# Designing a minibinder against RimI

The target was RimI from Thermoanaerobacteraceae, annotated as the enzyme that acetylates ribosomal protein S18.

Target sequence, possibly a single domain: MQIQVIEDYEIFKKLIKLNWGSEIIVVHNTVYKPEDLKGFFAYDEDGNVIGMIGHIIKNNECEIVILESFKQNAGIGTALINKIEEIAKKEGCDRIWLITTNDNLNALGFYQKKGFKIKAVYPGVIDEARKIKPEIPLIADNGIPIRDEIELEKSIG

Starting minibinder, 92 residues: RTLEEMKKVLDEEAKKLRPGDKGMNKAFIELVKVALMKNGASTKFMPEVNKFLDGIIEKVEKAKGFNEEENDEYIEGLFKELVAFIYEILAQ

Structure prediction before any mutation:
């Protein structure tokens, strides 16, 4: 597995649309475009793209905006997070943080196992996100209503 | 995202395919491979997938000089071939 800087933003934009239904990302009352992000692709030994991570470094903080693994049980999420921790440390960041939704139980488990802690919960804020992105489902595939944002963080220090 | 939702994205992106647009063609190949992987296809099938998609792109290159209506009809036919191939791979 090799982790490389994203240089082809057309592929990045299209993969975001494939995975989330839109080229915009609405999180914590903010609209991000793929062009706002820096990131990495994960490649297998045959050169296939098997995962991606997108981030923003601002005000000495690193926000993970997207993280997606396209292949199960291959350690792709771990490898991508490790790369972000390396970059955030080199850039002098005080913390890495992210927002996930209340329905995303896999993300909650994954990040906490990586040493992230719940910083805050923002109940009901997805109703505001739907004003911008109405295609956000009311109920996730696992049957959980999508309603709340959960902020996770890891201190760097 | 369900397979049907991803197929809708693939359909929209297929309509943008044009002869000579290597960046778009490469991006489309990656979209198809990711859609397959997320729906359970093993990466061991990726050489076969690459070969099929190279064939699809060759057919797109043959549409050089088509007007917009001719191109749209031709791409629609290619997309039906692609969908059949996707289901064949996922059945393995």
């Amino acid at each position: 597995m090799q982790i490389q800087v994203i240089e082809d933003y057309e592929i990045f934009k299209k993969l975001i649309k494939l995975n989330w239904g839109s080229e915009i990302i609405v999180v914590h009352n903010t609209v991000y475009k793929p062009e706002d992000l820096k990131g990495f692709f994960a490649y297998d030994e045959d050169g296939n793209v098997i995962g991606m991570i997108g981030h923003i470094i601002k005000n000495n903080e690193c926000e993970i905006v997207i993280l997606e693994s396209f292949k199960q049980n291959a350690g792709i999420g771990t490898a991508l997070i490790n790369k972000i921790e390396e970059i955030a440390k080199k850039e002098g960041c005080d913390r890495i943080w992210l927002i996930t939704t209340n329905d995303n139980l896999n993300a909650l488990g994954f990040y906490q196992k990586k040493g992230f802690k719940i910083k805050a919960v923002y109940p009901g804020v997805i109703d505001e996100a739907r004003k911008i992105k109405p295609e956000i489902p009311l109920i996730a595939d696992n049957g959980i209503p999508i309603r709340d944002e959960i902020e996770l963080e890891k201190s760097i220090g | 995202r369900t397979l049907e939702e991803m197929k809708k994205v693939l359909d929209e992106e297929a309509k943008k395919l044009r002869p000579g647009d290597k960046g778009m063609n490469k991006a489309f190949i990656e979209l198809v491979k990711v859609a397959l992987m997320k729906n359970g296809a093993s990466t061991k099938f990726m050489p076969e997938v690459n070969k099929f998609l190279d064939g699809i792109i060759e057919k797109v290159e043959k549409a050089k000089g088509f007007n917009e209506e001719e191109n749209d009809e031709y791409i629609e036919g290619l997309f039906k071939e692609l969908v059949a191939f996707i289901y064949e791979i996922l059945a393995q």

The site centred on a target helix carrying hydrophobic Ile11, Leu15 and Leu18 alongside Lys14, Lys17 and Asn19, with Asn48, Glu68 and Phe70 nearby. The binder met it mainly through its first two helices. Every structure and binding outcome here came from computation, and none was measured.

## Helix 1 and the N-terminus

The first variant was Leu10Met, at a binder leucine that rested against the target's Leu18. It was predicted to bind more tightly and became the current lead. Methionine made no lasting target contact, while binder Ala27 gained one with target Glu10, so the benefit may have been indirect.

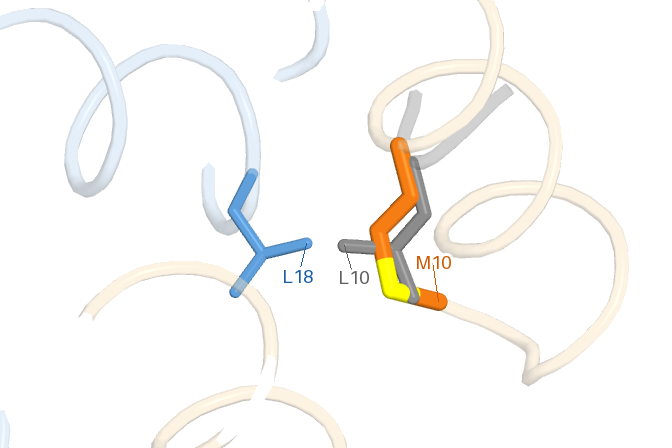
Leu10Met near target Leu18, with the old side chain gray, the new one orange and target residues blue. Throughout, dashed lines are the polar contacts of just the one model drawn; the text counts only contacts that most of the models share.

Arg1Met replaced the binder's N-terminal arginine, which lay against target Asn19. The ranking was essentially unchanged, and the lead stayed. Methionine touched target Asn19 and Gly21, suggesting that this spot needed no positive side chain.

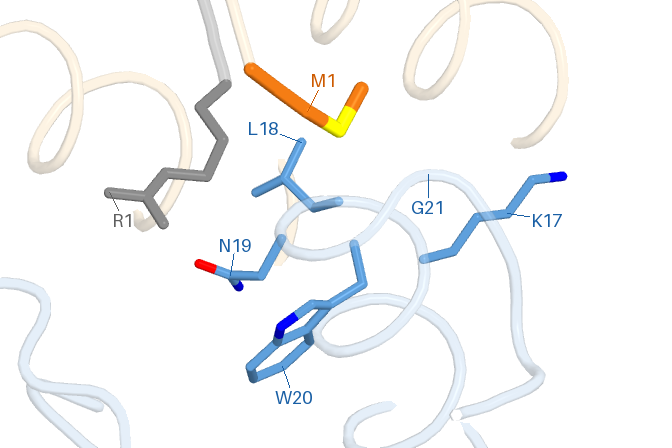
Arg1Met beside target residues Lys17 to Gly21.

## Helix 2 along the hydrophobic patch

Glu30Gln removed the charge from a binder residue touching target Ile11. This was expected to reduce affinity, and was dropped. Glutamine kept Ile11, reached target Val49 and hydrogen-bonded to the backbone of Gly47 and Val49, while binder Met46 lost target Asn48. Extra hydrogen bonds did not guarantee a better prediction.

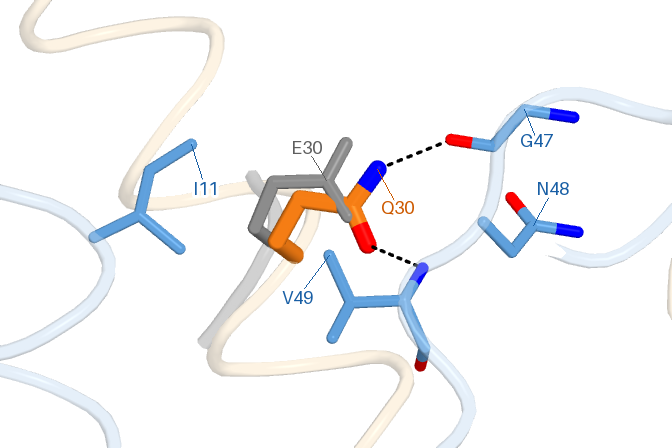
Glu30Gln with target Ile11, Gly47, Asn48 and Val49.

Next came Glu30Gln + Leu31Ile + Val34Glu. In the lead, Glu30 touched target Ile11, Leu31 met target Lys14 and Leu18, and Val34 sat among target Leu15, Leu18 and Phe70. The variant ranked far worse, and no reliable complex emerged. Burying a carboxylate in that greasy patch was a plausible cost, though position 34 was never changed alone.

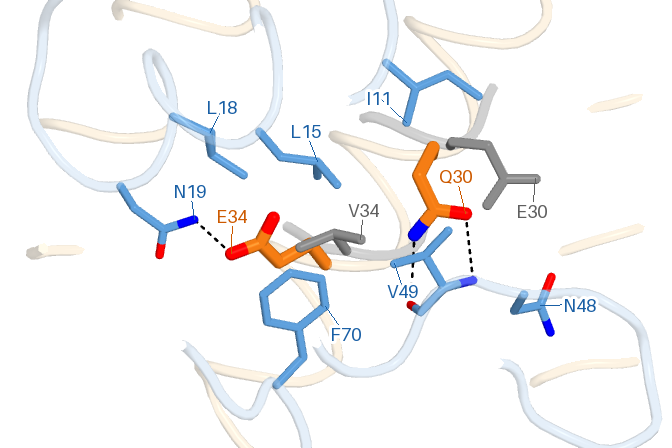
Val34Glu and Glu30Gln with target Ile11, Leu15, Leu18, Val49 and Phe70.

## The surroundings of target Leu18 and Asn19

Binder Lys38 hydrogen-bonded to target Asn19, leaned on Phe70 and formed a salt bridge with Glu68. Lys38Leu left predicted binding about level, so lysine stayed. Leucine kept only Phe70; perhaps hydrophobic packing offset the lost polar interactions.

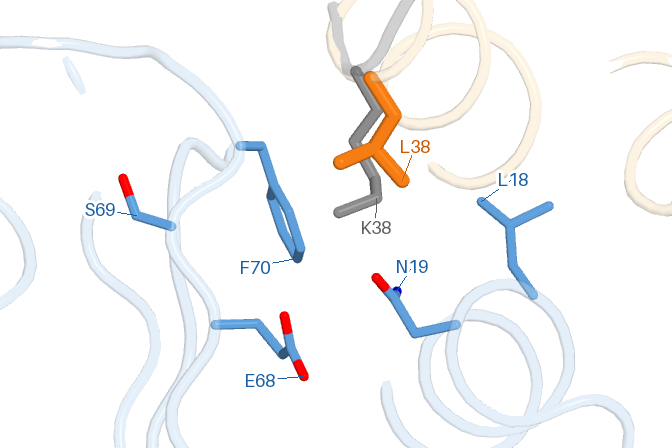
Lys38Leu with target Asn19, Glu68 and Phe70.

Met6Val shortened a binder side chain lying on target Leu18. The variant was predicted to bind much more weakly. Valine still touched Leu18, but binder Lys38 lost its packing on target Asn19 and its bridge to Glu68. A short, branched residue may have seated the helices differently.

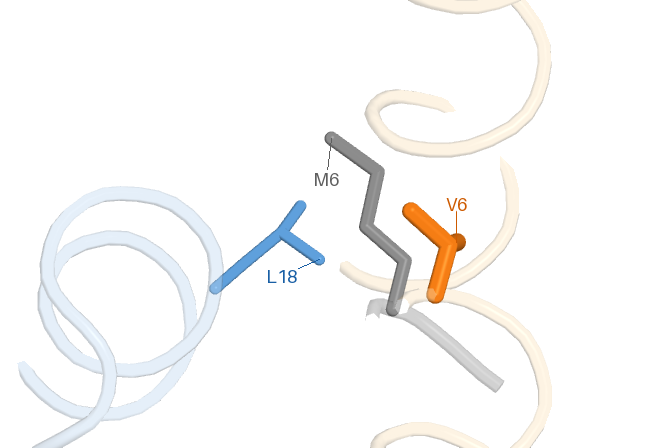
Met6Val against target Leu18.

Leu31Asp + Met37Lys + Met46Ser altered binder residues that touched, respectively, target Lys14 and Leu18, Phe70, and Asn48. It ranked far worse, with no trustworthy binding arrangement. All three mutations traded hydrophobic side chains for polar ones, which probably cost packing, but their shares could not be separated.

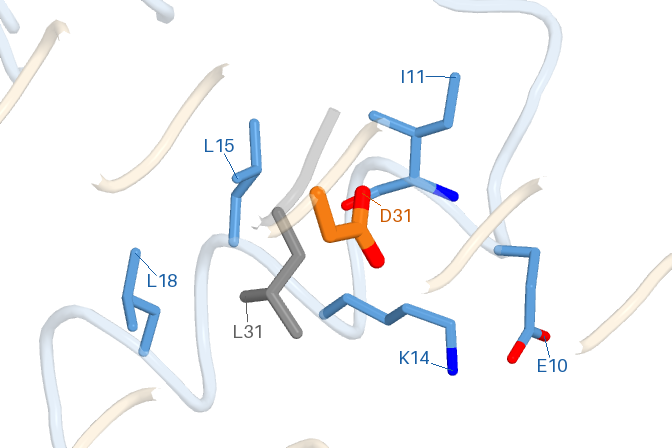
Leu31Asp, overlaid on the lead's pose, with target Ile11, Lys14, Leu15 and Leu18.

Lys38Phe put an aromatic ring in place of the lysine that linked target Asn19, Glu68 and Phe70. Predicted binding weakened. The ring touched only Asn19, apparently giving up the polar interactions without the Phe70 packing that leucine had preserved.

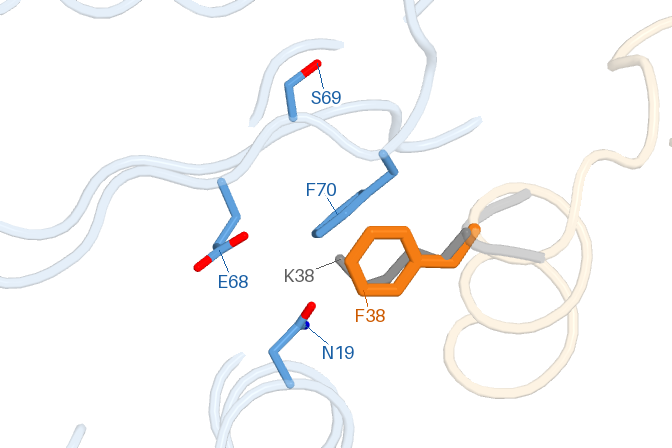
Lys38Phe with target Asn19, Glu68 and Phe70.

Lys38Glu reversed the charge of the same binder lysine, the partner of target Glu68. This variant ranked worse, and the lead kept its lysine. Glutamate still reached target Phe70 but sat close to Glu68, likely turning attraction into repulsion.

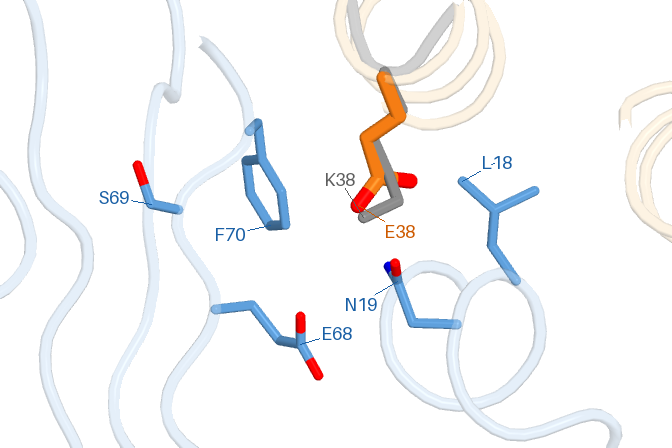
Lys38Glu with target Asn19, Glu68 and Phe70.

## Contacts across the helices

In Lys16Trp + Ala35Ile + Met46Leu, the original binder lysine lay near the like charges of target Lys14 and Lys17, the alanine touched target Leu18, and the methionine touched target Asn48. The combination was expected to reduce affinity sharply. Tryptophan found no steady partner, isoleucine stayed on Leu18, and leucine only grazed target Asp44 and Asn48. Crowding at position 35 was one possible cause, untested on its own.

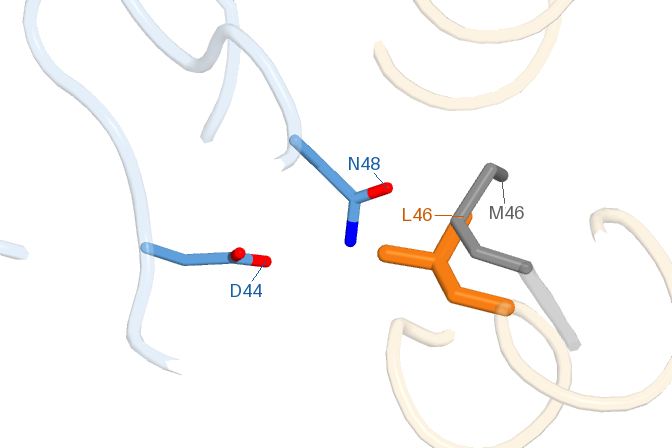
Met46Leu near target Asp44 and Asn48.

Arg1Met + Asp11Glu + Leu31Met followed. Binder Arg1 touched target Asn19, Asp11 had no regular partner, and Leu31 lay on target Lys14 and Leu18. This variant was expected to enhance affinity, and all three mutations joined Met10 in the current lead. Met1 spread over target Asn19, Trp20 and Gly21, Glu11 remained unengaged, and Met31 kept leucine's partners. Since Arg1Met alone had been neutral, the gain presumably involved the other mutations or the combination.

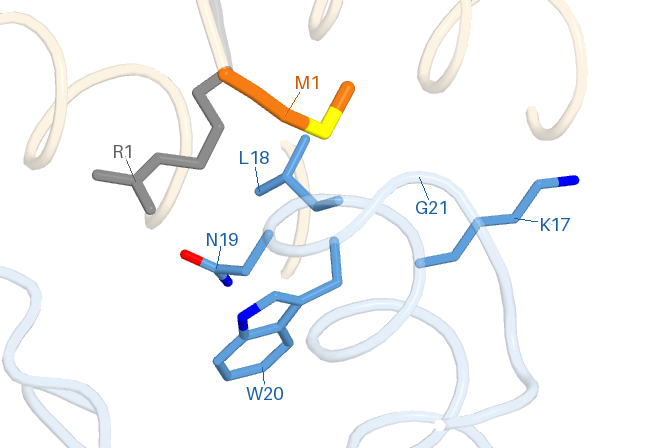
Arg1Met beside target Asn19, Trp20 and Gly21.

Met24Glu changed a binder residue resting on target Lys14. It ranked about the same and was not kept. Glutamate formed a salt bridge with Lys14 but also approached target Glu10, so attraction and repulsion may have cancelled.

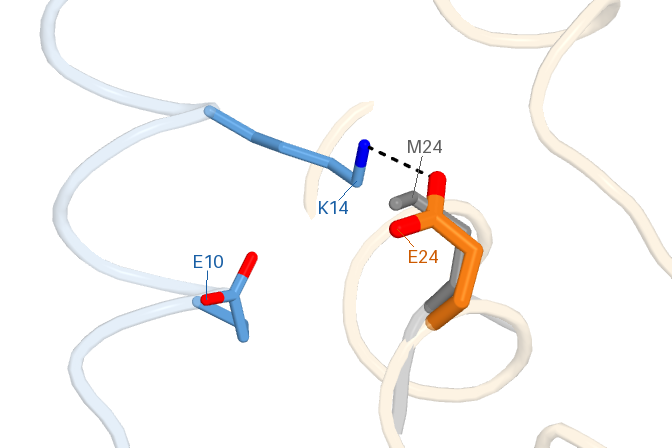
Met24Glu with target Glu10 and Lys14.

## The N-terminus and the Ile11 edge

Met1Tyr placed a ring where the binder's methionine covered target Asn19, Trp20 and Gly21. It was predicted to bind far more weakly. Tyrosine touched the same residues, so the contacts did not explain the drop, although flexible arginine and methionine may have fitted more easily.

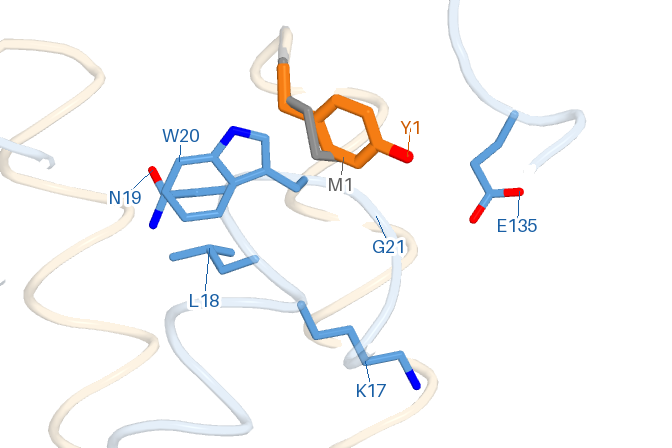
Met1Tyr with target Asn19, Trp20, Gly21 and Glu135.

Glu30Ile made the binder's contact with target Ile11 hydrophobic. Predicted affinity hardly moved, and glutamate stayed. Isoleucine added target Leu15 and Val49, while binder Lys26 lost Ile11, possibly an even trade. It also suggested that lost charge alone had not accounted for glutamine's poorer showing.

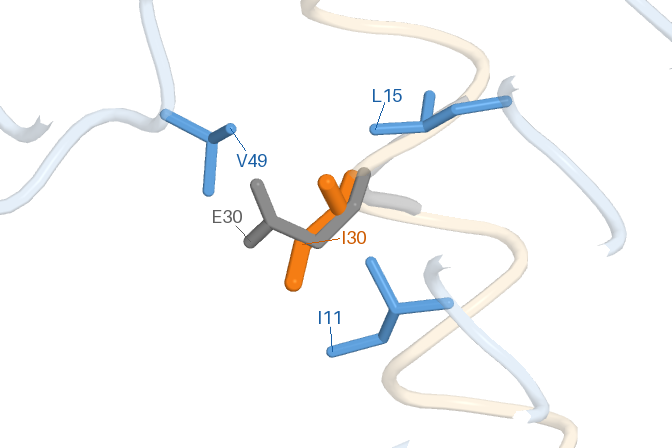
Glu30Ile with target Ile11, Leu15 and Val49.

Met6Lys + Lys26Arg + Phe28His changed binder residues that lay on target Leu18, lay on target Ile11 and brushed target Lys14, respectively. The variant ranked far worse and could not be placed on the target with confidence. A charge beside Leu18 was a reasonable suspect, given position 6's sensitivity to valine, but was not isolated.

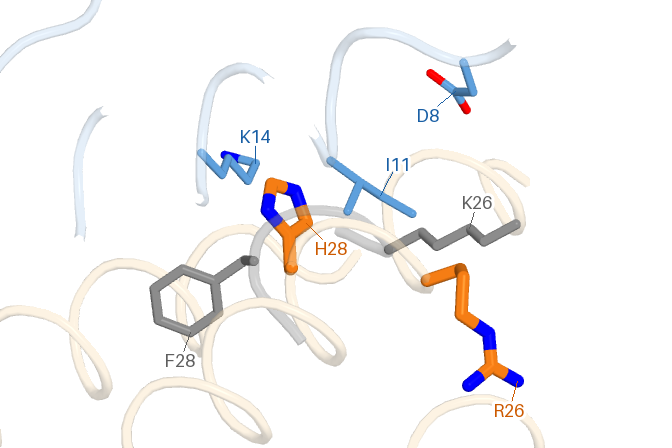
Lys26Arg and Phe28His with target Asp8, Ile11 and Lys14.

## The rim and the charged contacts

Met10Ser + Lys26Val + Met37Lys came next. Binder Met10 only skimmed target Leu18, Lys26 rested on target Ile11, and Met37 lightly touched target Val49, Ile50 and Phe70. Much weaker binding was predicted, without a dependable model of the complex. The methionines may have supported the interface more than their light contacts implied, though no single mutation could be blamed.

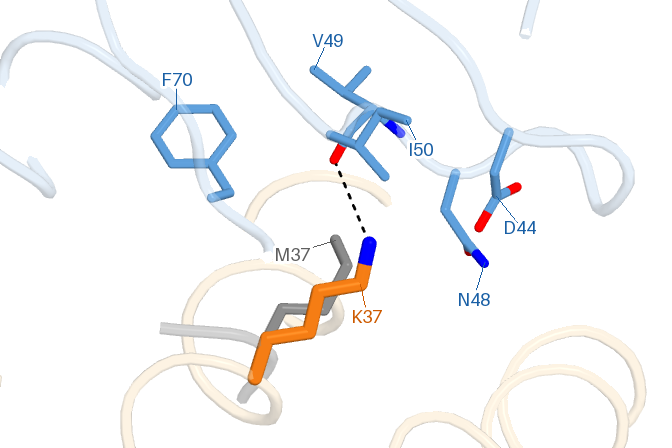
Met37Lys with target Asn48, Val49, Ile50 and Phe70.

Met1Asn + Thr43Arg + Met46His involved both ends of the site. Binder Met1 covered target Asn19 to Gly21, Thr43 grazed target Asp44, Asn48 and Lys71, and Met46 touched target Asn48. The variant ranked worse. Asparagine hydrogen-bonded to the backbone of target Leu18 and kept Asn19 and Trp20, but arginine and histidine held no steady contacts. Lost packing may have outweighed the new bond.

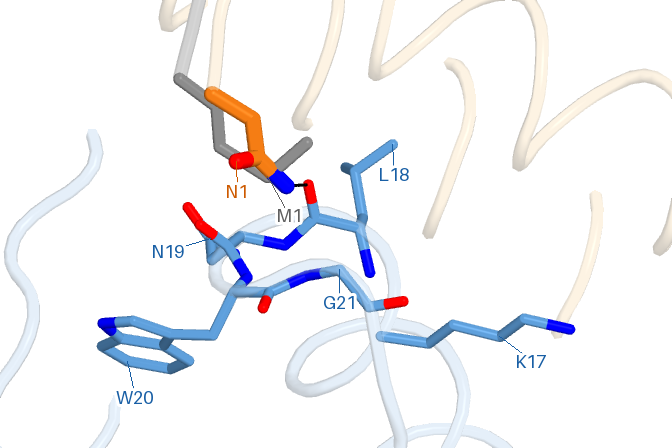
Met1Asn with target Leu18, Asn19, Trp20 and Gly21.

Glu12Trp + Ala27Lys + Lys38Asn replaced the binder glutamate paired with target Lys17, the alanine tucked against target Glu10, Ile11 and Lys14, and the lysine linking target Asn19, Glu68 and Phe70. This was expected to reduce affinity greatly, and it yielded no credible bound structure. Lost salt bridges and a long, charged residue in alanine's small space could each have contributed.

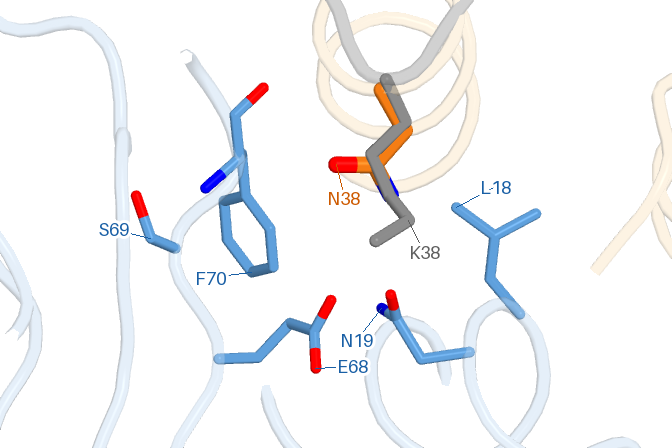
Lys38Asn, overlaid on the lead's pose, with target Asn19, Glu68 and Phe70.

## What the predictions favored at this site

The best design carried Arg1Met + Leu10Met + Asp11Glu + Leu31Met. It ranked far better than the start, with a confidently predicted interface.

Final sequence: MTLEEMKKVMEEEAKKLRPGDKGMNKAFIEMVKVALMKNGASTKFMPEVNKFLDGIIEKVEKAKGFNEEENDEYIEGLFKELVAFIYEILAQ

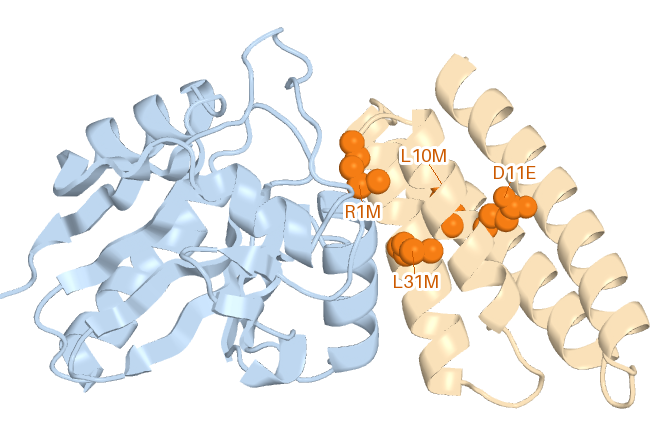
The final complex, with the target pale blue, the binder pale orange and side chains differing from the start as orange spheres.

The predictions favored a hydrophobic cover for target Leu18, supplied by binder Met6, Val9, Met31, Val34 and Ala35, with Val34 also reaching target Leu15 and Phe70. Methionine was clearly preferred over valine at position 6, and over leucine at position 10 despite little direct contact. Binder positions 27 and 35 stayed small, although the evidence against bulk there came only from combined mutations.

Around that core, the favored design paired binder Glu12 and Glu13 with target Lys17, and Glu13 also with Lys14. Binder position 38 suited lysine, which bridged to target Glu68, or leucine, which kept Phe70. Position 30 accepted glutamate or isoleucine beside target Ile11, and position 1 suited a long, flexible side chain near target Asn19.

The predictions argued against tyrosine at binder position 1, glutamine at 30, and phenylalanine or glutamate at 38. Less directly, they argued against new charges at binder positions 6, 31, 34 and 37, where the target offered largely hydrophobic partners.